The site on this target is hard to satisfy with one kind of chemistry. Greasy patches of leucine, isoleucine, alanine and proline lie among acidic residues, a lysine and exposed backbone. A binder has to cover the greasy parts, meet the polar parts with suitable partners, and avoid burying a charge where nothing answers it. The target is the putative peroxiredoxin bcp, a member of a family of enzymes that break down peroxides. The binder is a nanobody, a single antibody domain that makes contact mainly through three loops, CDR1, CDR2 and CDR3.

Target sequence: MLKINDKAPEFCLANQDDIEICLRDLKGKWIVLYFYPKDNTPGCTTEACEFTEAAPDFSELDAIILGVSADSTKKHRNFIEKKELGITLLSDEETTMMQEYGVWQKKKNFGKEYMGIVRTTFIIDPHGVIKAVFEKVKVKDHVAKVKVELQELQKL

Starting nanobody sequence: QVQLQESGGGLVQAGGSLRLSCAASGSISRIYNMGWYRQAPGKLRELVAAILAGGLTLYADSVKGRFTISRDNAKNTVYLQMNSLKAEDTAVYYCNAQGWSDGKARKYWGQGTQVTVSS

Predicted complex (target, then binder):
Amino acid sequence: MLKINDKAPEFCLANQDDIEICLRDLKGKWIVLYFYPKDNTPGCTTEACEFTEAAPDFSELDAIILGVSADSTKKHRNFIEKKELGITLLSDEETTMMQEYGVWQKKKNFGKEYMGIVRTTFIIDPHGVIKAVFEKVKVKDHVAKVKVELQELQKL
Amino acid sequence: QVQLQESGGGLVQAGGSLRLSCAASGSISRIYNMGWYRQAPGKLRELVAAILAGGLTLYADSVKGRFTISRDNAKNTVYLQMNSLKAEDTAVYYCNAQGWSDGKARKYWGQGTQVTVSS
Repeated sequence: MLKINDKAPEFCLANQDDIEICLRDLKGKWIVLYFYPKDNTPGCTTEACEFTEAAPDFSELDAIILGVSADSTKKHRNFIEKKELGITLLSDEETTMMQEYGVWQKKKNFGKEYMGIVRTTFIIDPHGVIKAVFEKVKVKDHVAKVKVELQELQKL
Repeated sequence: QVQLQESGGGLVQAGGSLRLSCAASGSISRIYNMGWYRQAPGKLRELVAAILAGGLTLYADSVKGRFTISRDNAKNTVYLQMNSLKAEDTAVYYCNAQGWSDGKARKYWGQGTQVTVSS
């Protein structure tokens, strides 16, 4: 898992519209980067909807919201349409970005081990430096906490 | 309710330029994404350019380097400057906005403006 003051690893991934977004093109912007397990599941839907609800607030803070999962760009389009989402979702089907960010980890379900995404949110500053890490996120109140943390970071 | 009013479409020679405008009015305080889509006859509607929450600009590969999207926040107006126009840019161009209203995300569409590029 990456730590506060680490450089955010570079990424270039397609969004739901098959448009490639690279970290290098986002320099000068605050970024809220969240990783979630899978499209169209209850917790992931709640998280995406809450980020969508807060999108105007993050826009006023000059912050970009990016969600990342291993789902395809087509699955992201379907998720956005079905749940009426207003945020950008990136497709990391090969899990390369997830591994570089340290969120692709061994997990247990009913005693069985498997590899999967740990629900994690990073705040990245305009210089590409990680300034906050929310590990093993519980979705309740998470988006509100991210917003408060971003506001505090911007005062420094 | 949000209303989107488009202007600036028309007929132009290949290599020429047009500037589209889209003004948002009504209950606009919670709009966080604005952009342009286009649809040519027999094709699906496709994203051309967008300005997303936080100021992220996106461009379709087919228009990158030729089109520029910009936003006047004071007027809640988005512009699409289209340079070096090609015949394949001929389409109806639609303004789009996304906002949060009444407990859900809402998408708003303009009626579209025709852009025709003659050779």

Numbering runs sequentially along each chain shown, not by an antibody scheme. Structures and outcomes alike are computed, not measured, so experiments could show different binding effects.

In the starting design, CDR1 places Arg30 against target Pro56 and in a salt bridge with target Asp57, while Tyr32 covers target Ala55, Pro56 and Gly86. Asn33 hydrogen-bonds through its side chain to the backbone of Gly86. In CDR2, Ala53 rests on target Ser59, the backbone of Gly54 hydrogen-bonds to target Lys29 and Ser59, Leu56 meets target Ile64, and Leu58 meets target Ile19 and Ile21. Framework Leu47 sits on target Asp17 and Ile19, and Trp100 in CDR3 lies on target Thr52 and Glu53. Each variant below is compared with the parent, the best design so far.

## Variant 1: positions 32, 53, 56 and 98

The substitutions are tyrosine 32 to glycine in CDR1, alanine 53 to asparagine and leucine 56 to tyrosine in CDR2, and glutamine 98 to histidine in CDR3. Together they are predicted to impair binding severely, and the starting design remains the parent. Tyr32 covers target Ala55, Pro56 and Gly86; Gly32 keeps no steady contact. Other positions gain: Tyr56 adds target Asp25 and Leu26 to Ile64, and His98 hydrogen-bonds to the backbone of target Glu84 and Gly86. Asn53 stays on Ser59. A likely reason for the loss is that glycine has no side chain to replace the tyrosine ring, though the four changes are not separated.

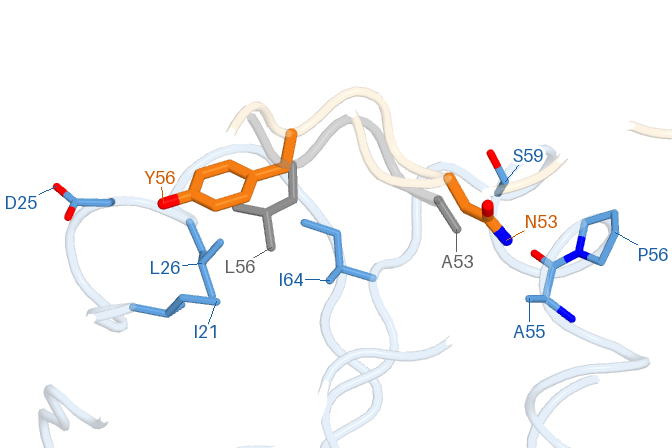
Leucine 56 to tyrosine and alanine 53 to asparagine, with the old side chains gray, the new ones orange and target residues including Asp25, Leu26, Ser59 and Ile64 blue. Dashes in these pictures mark polar contacts in a single prediction; the text follows the consensus of the predictions, so the two can differ.

## Variant 2: positions 30, 52, 53 and 107

Here arginine 30 becomes serine in CDR1, leucine 52 becomes isoleucine and alanine 53 becomes glycine in CDR2, and lysine 107 becomes arginine in CDR3. The set is expected to enhance affinity, and all four substitutions carry forward into a new parent. Ser30 still touches target Pro56 but gives up the salt bridge with Asp57. Ile52, like Leu52, only grazes target Thr88, and Gly53 makes light contact with Ser59, Ala63 and Ile64. Arg107 gains a side-chain hydrogen bond to the backbone of target Leu85, where Lys107 had no steady contact, and the backbone of framework Arg45 now hydrogen-bonds to target Arg77. These new polar contacts may outweigh the lost salt bridge, but no single substitution can take the credit.

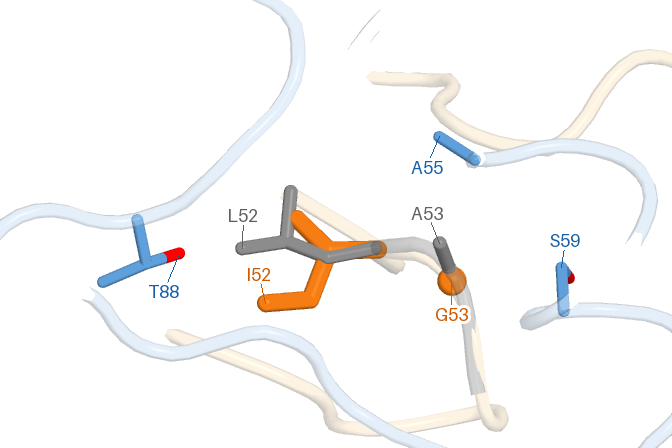
Alanine 53 to glycine and leucine 52 to isoleucine, near target Ala55, Ser59 and Thr88.

## Variant 3: positions 55 and 56

Two CDR2 neighbors change: glycine 55 to alanine and leucine 56 to threonine. Binding is predicted to weaken greatly, so the parent stands. In the parent, Gly55 lightly touches target Lys29 and Leu56 covers target Leu26 and Ile64. The model finds no reliable placement for the variant, so its contacts cannot be read. Threonine is smaller and more polar than leucine, which probably suits this greasy patch less well; the part played by Ala55 is unclear.

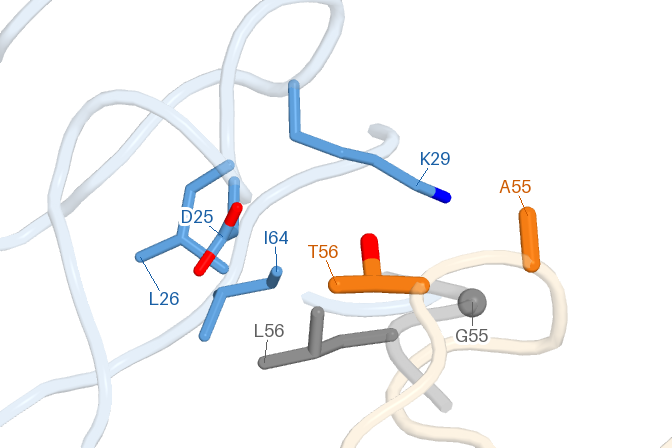
Leucine 56 to threonine and glycine 55 to alanine, near target Asp25, Leu26, Lys29 and Ile64.

## Variant 4: positions 55 and 58

This variant combines glycine 55 to aspartate with leucine 58 to methionine, both in CDR2. It is expected to reduce affinity sharply and is not adopted. Leu58 rests on target Ile21 in the parent, while Gly55 sits close to target Lys29. An aspartate near a lysine looks attractive on charge alone, and methionine is still hydrophobic, yet no dependable pose emerges. The contacts do not explain why.

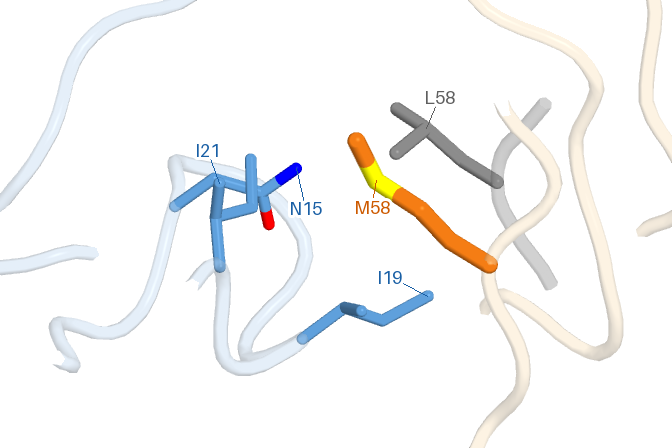
Leucine 58 to methionine, near target Asn15, Ile19 and Ile21.

## Variant 5: positions 30 and 54

Serine 30 changes to glutamate in CDR1 and glycine 54 to asparagine in CDR2. The pair is predicted to impair binding by a wide margin, leaving the parent unchanged. Glu30 still lies on target Pro56. At position 54, the backbone hydrogen bonds to target Lys29 and Ser59 give way to a hydrogen bond with target Asp62. Tyr32 also loses Gly86, and Arg45 loses its backbone bond to Arg77. The new bond at Asp62 apparently does not repay these losses, though Glu30 may contribute too.

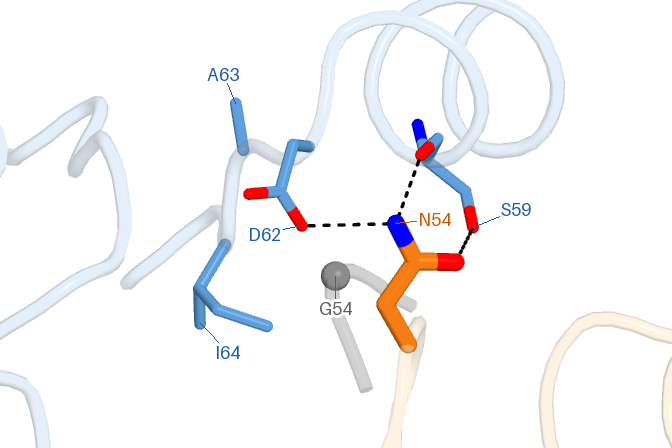
Glycine 54 to asparagine, near target Ser59, Asp62, Ala63 and Ile64.

## Variant 6: positions 30, 32, 55 and 58

Four substitutions arrive together: serine 30 to asparagine and tyrosine 32 to serine in CDR1, with glycine 55 to glutamine and leucine 58 to asparagine in CDR2. Their combined effect is predicted to weaken binding greatly, and none is kept. The parent uses Tyr32 on target Ala55, Pro56 and Gly86, and Leu58 on target Ile21. With the variant, the model cannot settle the complex. Replacing two large, mostly greasy contact residues with small polar ones is a plausible cause, but the set cannot be taken apart.

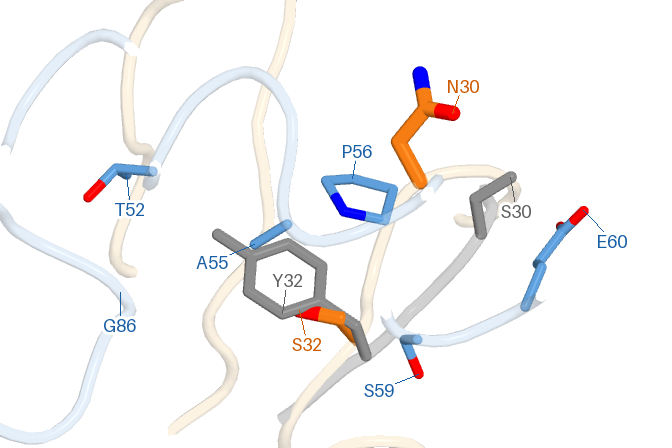
Tyrosine 32 to serine and serine 30 to asparagine, with the variant laid onto the earlier design's pose near target Ala55, Pro56 and Gly86.

## Variant 7: positions 30, 55, 56 and 105

The changes are serine 30 to phenylalanine in CDR1, glycine 55 to threonine and leucine 56 to aspartate in CDR2, and alanine 105 to asparagine in CDR3. Affinity is expected to fall sharply, and the parent is retained. Leu56 covers target Leu26 and Ile64, whereas Ala105 only skims target Thr52 and Glu53. No trustworthy pose is found for the variant. A negative charge at 56 would face a greasy patch, which likely hurts, but the other three substitutions may share the blame.

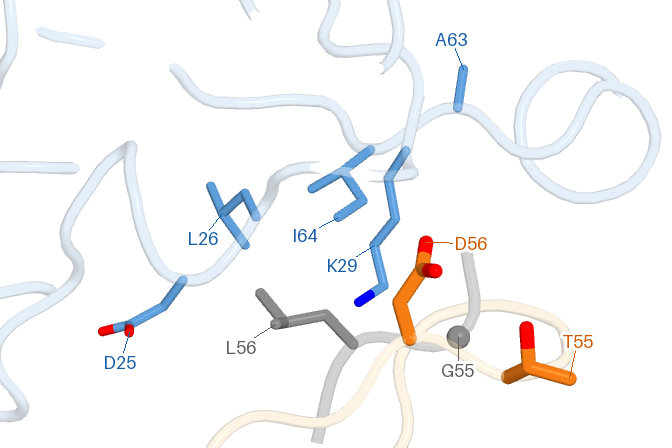
Leucine 56 to aspartate and glycine 55 to threonine, near target Leu26, Lys29 and Ile64.

## Variant 8: positions 32 and 58

Tyrosine 32 becomes leucine in CDR1, and leucine 58 becomes phenylalanine in CDR2. This pair is predicted to weaken binding, a plain loss but not a drastic one, and the parent holds its place. Leu32 keeps target Ala55 but loses Pro56 and Gly86. Phe58 holds Ile21 and adds Ile19, Gln98 gains a side-chain hydrogen bond to the backbone of target Glu84, and Trp100 reaches Thr52. The backbone bond from Arg45 to Arg77 disappears. Leucine is smaller than tyrosine and has no ring, which may explain the reduced coverage in CDR1.

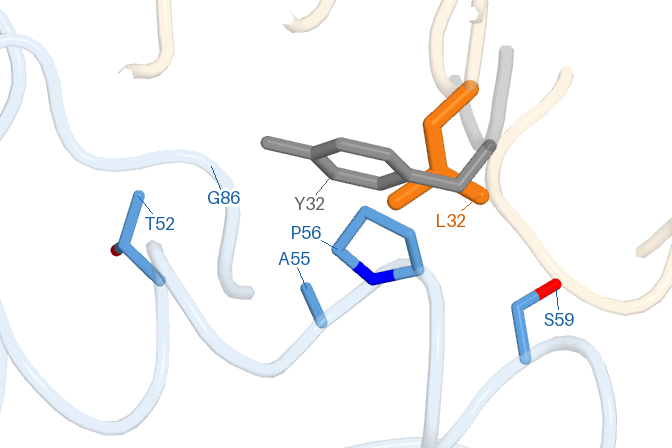
Tyrosine 32 to leucine, near target Ala55, Pro56 and Gly86.

## Variant 9: positions 30 and 53

Both substitutions introduce arginine: serine 30 to arginine in CDR1 and glycine 53 to arginine in CDR2. The variant is predicted to impair binding severely, so neither is carried forward. Ser30 touches target Pro56, and Gly53 lies lightly against Ser59, Ala63 and Ile64. The model gives no dependable placement with the two arginines. Since Arg30 was already present in the starting design, suspicion falls on the large, charged Arg53 beside Ala63 and Ile64, though the pair is not tested apart.

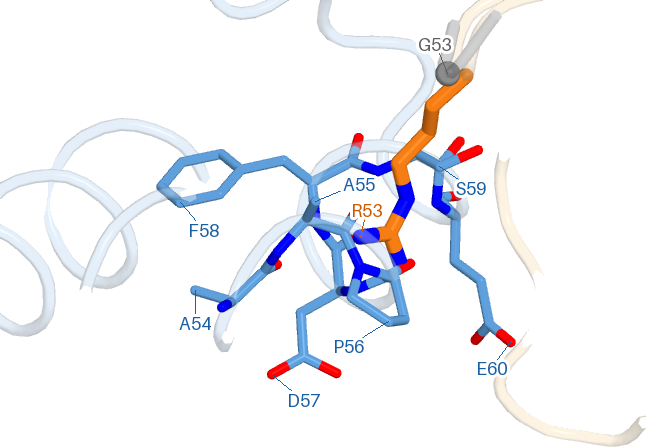
Glycine 53 to arginine, with the variant laid onto the earlier design's pose near target Ala55, Pro56 and Ser59.

## Variant 10: positions 57 and 98

Threonine 57 changes to glutamate in CDR2 and glutamine 98 to asparagine in CDR3. Together they are expected to enhance affinity, and both enter the new parent. Position 57 has no steady target contact before or after. Gln98 only brushes target Glu84, Leu85 and Gly86, whereas Asn98 hydrogen-bonds through its side chain to the backbone of Leu85 and rests on Gly86. Elsewhere, framework Tyr37 gains packing and a hydrogen bond at target Asp17, and Arg107 reaches Ile80. The firmer contact at 98 is a likely contributor, but the role of Glu57 remains open.

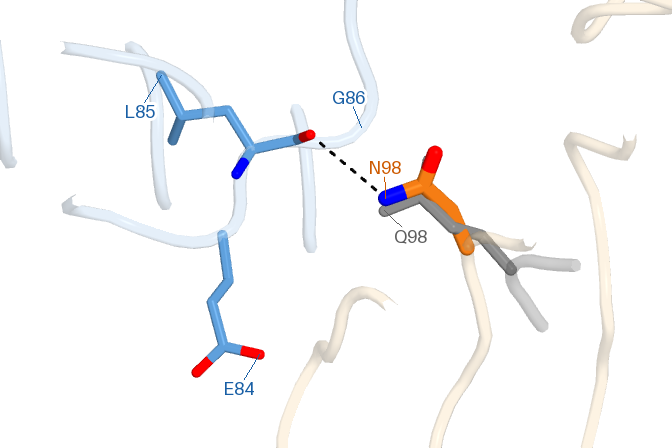
Glutamine 98 to asparagine, near target Glu84, Leu85 and Gly86.

## Variant 11: positions 55 and 98

The substitutions are glycine 55 to glutamine in CDR2 and asparagine 98 to isoleucine in CDR3. They are predicted to weaken binding greatly, and the parent remains. Gln55 does make new contacts, lying on target Lys29 and hydrogen-bonding to Asp62. Ile98 keeps Gly86 but loses the hydrogen bond to the backbone of Leu85, because its side chain cannot form one. Arg107 now bonds to that backbone instead. Meanwhile Tyr32 leaves Pro56 and Gly86 for Ser59, and Gly54 loses its backbone bond to Lys29. The gains seem not to cover the losses.

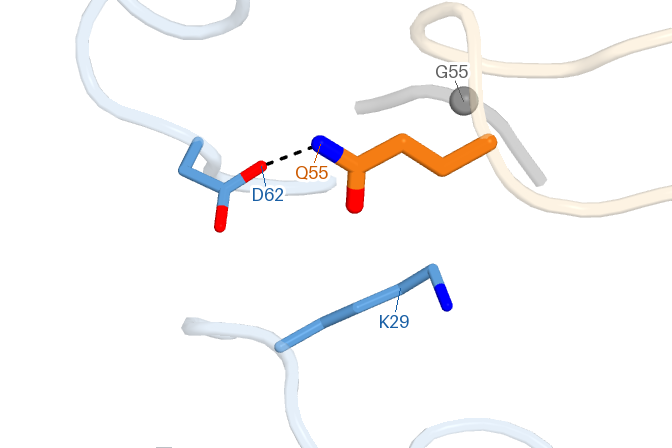
Glycine 55 to glutamine, near target Lys29 and Asp62.

## Variant 12: positions 54 and 58

In CDR2, glycine 54 becomes leucine and leucine 58 becomes tyrosine. Affinity is expected to drop sharply, and the parent is kept. Leu54 covers target Leu26 and Lys29, but the backbone hydrogen bonds of Gly54 to Lys29 and Ser59 are gone. Tyr58 contacts Ile19 instead of Ile21. The whole binder shifts: Tyr32 leaves Ala55 and Pro56, and Asn33 loses its bond to the backbone of Gly86. A bulky side chain in place of glycine may force this shift, although Tyr58 could also contribute.

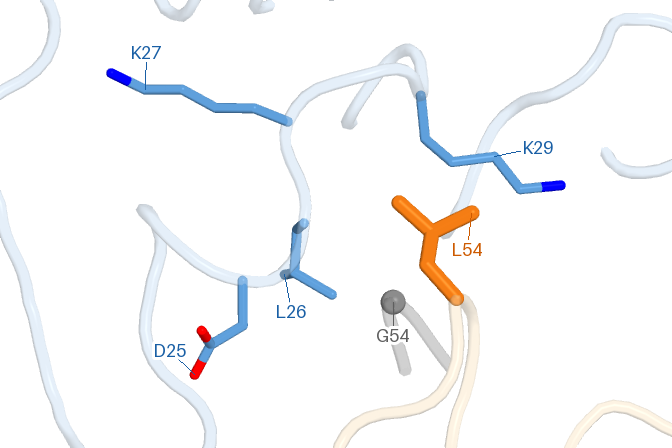
Glycine 54 to leucine, with the old binder laid onto the new pose near target Leu26 and Lys29.

## Variant 13: positions 32, 53, 54 and 107

This set holds tyrosine 32 to arginine in CDR1, glycine 53 to aspartate and glycine 54 to asparagine in CDR2, and arginine 107 to asparagine in CDR3. It is predicted to impair binding severely and leaves the parent as it was. Arg32 and Asn107 have no steady target contact, whereas Tyr32 covers Ala55, Pro56 and Gly86, and Arg107 lies on Ile80 and Glu84. Asn54 only grazes Lys29, Ser59 and Asp62, without the backbone bonds of Gly54. The pose shifts, and Asn33, Arg45 and Leu56 lose contacts as well. With so much lost at once, no one substitution can be singled out.

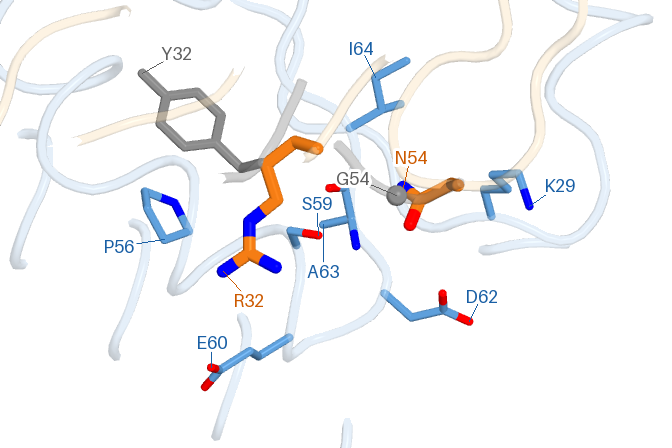
Glycine 54 to asparagine and tyrosine 32 to arginine, near target Lys29, Pro56, Ser59 and Asp62.

## Variant 14: positions 52 and 58

Isoleucine 52 changes to glutamate and leucine 58 to phenylalanine, both in CDR2. Binding is predicted to weaken greatly, so neither substitution is adopted. Ile52 only grazes target Thr88, and Leu58 rests on Ile21. No reliable pose is found for the variant. Phe58 held Ile19 and Ile21 in an earlier variant, so the new charge at 52 is the likelier problem, but this remains an inference.

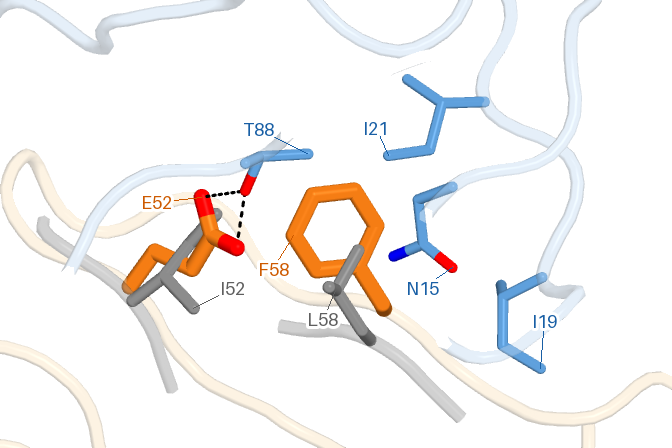
Leucine 58 to phenylalanine and isoleucine 52 to glutamate, near target Ile19, Ile21 and Thr88.

## Variant 15: positions 56 and 100

Leucine 56 becomes phenylalanine in CDR2, and tryptophan 100 becomes threonine in CDR3. The pair is predicted to improve binding, and both substitutions pass into the new parent. Phe56 keeps target Leu26 and Ile64 and adds Asp25. Trp100 rests on Glu53, while Thr100 merely grazes Pro56. The larger aromatic side chain at 56 probably covers the greasy patch better. The result also suggests that Trp100 is not essential, though the two effects are not separated.

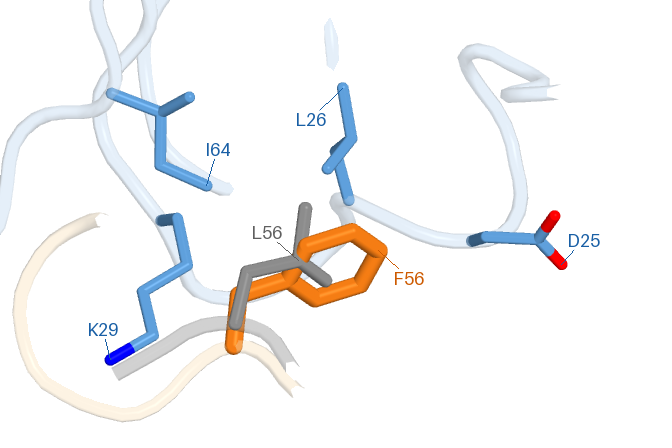
Leucine 56 to phenylalanine, near target Asp25, Leu26, Lys29 and Ile64.

## Variant 16: positions 32 and 107

Tyrosine 32 changes to arginine in CDR1 and arginine 107 to serine in CDR3. This variant is expected to reduce affinity sharply, and the parent stays in place. Arg32 finds a salt bridge with target Asp17, but in a different pose, away from the Ala55, Pro56 and Gly86 surface that Tyr32 covers. Arg107 in the parent lies on Ile80 and Glu84, forms a salt bridge with Glu81 and makes a backbone hydrogen bond to Glu84; Ser107 has no steady contact. Serine is short and uncharged, so it cannot replace that salt bridge.

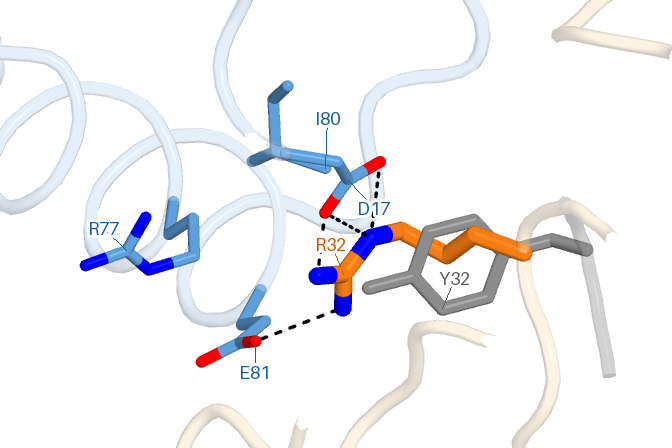
Tyrosine 32 to arginine, with the old binder laid onto the new pose near target Asp17, Arg77, Ile80 and Glu81.

## Final design

The best design is the parent formed at variant 15. It combines Ser30, Ile52, Gly53, Phe56, Glu57, Asn98, Thr100 and Arg107, and is predicted to bind far more strongly than the starting design.

Final nanobody sequence: QVQLQESGGGLVQAGGSLRLSCAASGSISSIYNMGWYRQAPGKLRELVAAIIGGGFELYADSVKGRFTISRDNAKNTVYLQMNSLKAEDTAVYYCNANGTSDGKARRYWGQGTQVTVSS

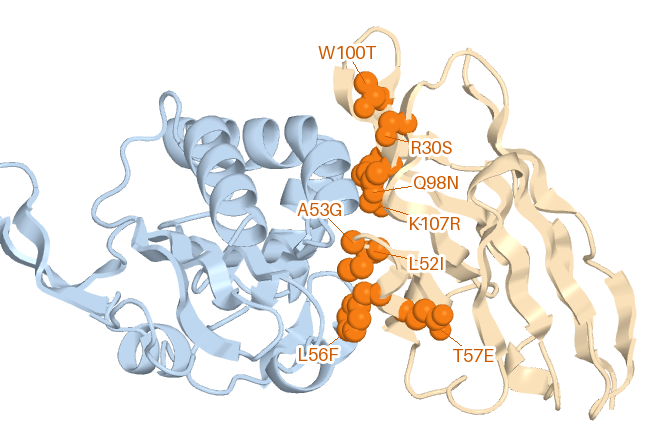
The whole final complex, with the target pale blue, the binder pale orange and the side chains that differ from the start shown as orange spheres.

## What this target wants from a binder

The predictions favor a large aromatic at position 32, where tyrosine covers target Ala55, Pro56 and Gly86. Glycine, serine, leucine and arginine there all appear in weaker variants, always alongside other changes. Position 56 favors a large hydrophobic side chain over target Leu26 and Ile64: phenylalanine appears in the best design, while threonine and aspartate appear in poor ones. Tyrosine there also makes good contacts, but was tried only alongside the loss of Tyr32. Leucine remains the safest choice at 58, against target Ile19 and Ile21, with phenylalanine unresolved.

Polar groups seem most useful where they meet a definite partner. Asparagine at 98 suits the backbone of target Leu85, and arginine at 107 suits the acidic Glu81 and Glu84. Gly54 is best kept for its backbone bonds to Lys29 and Ser59, since both asparagine and leucine lose them. Gly55 also looks worth keeping, as every replacement tried sits in a poor variant, though never alone. Serine at 30 is adequate, and small residues suit 53. The predictions advise against placing charge at 52, 53 or 56, and against trading the coverage by Tyr32 for a new salt bridge elsewhere.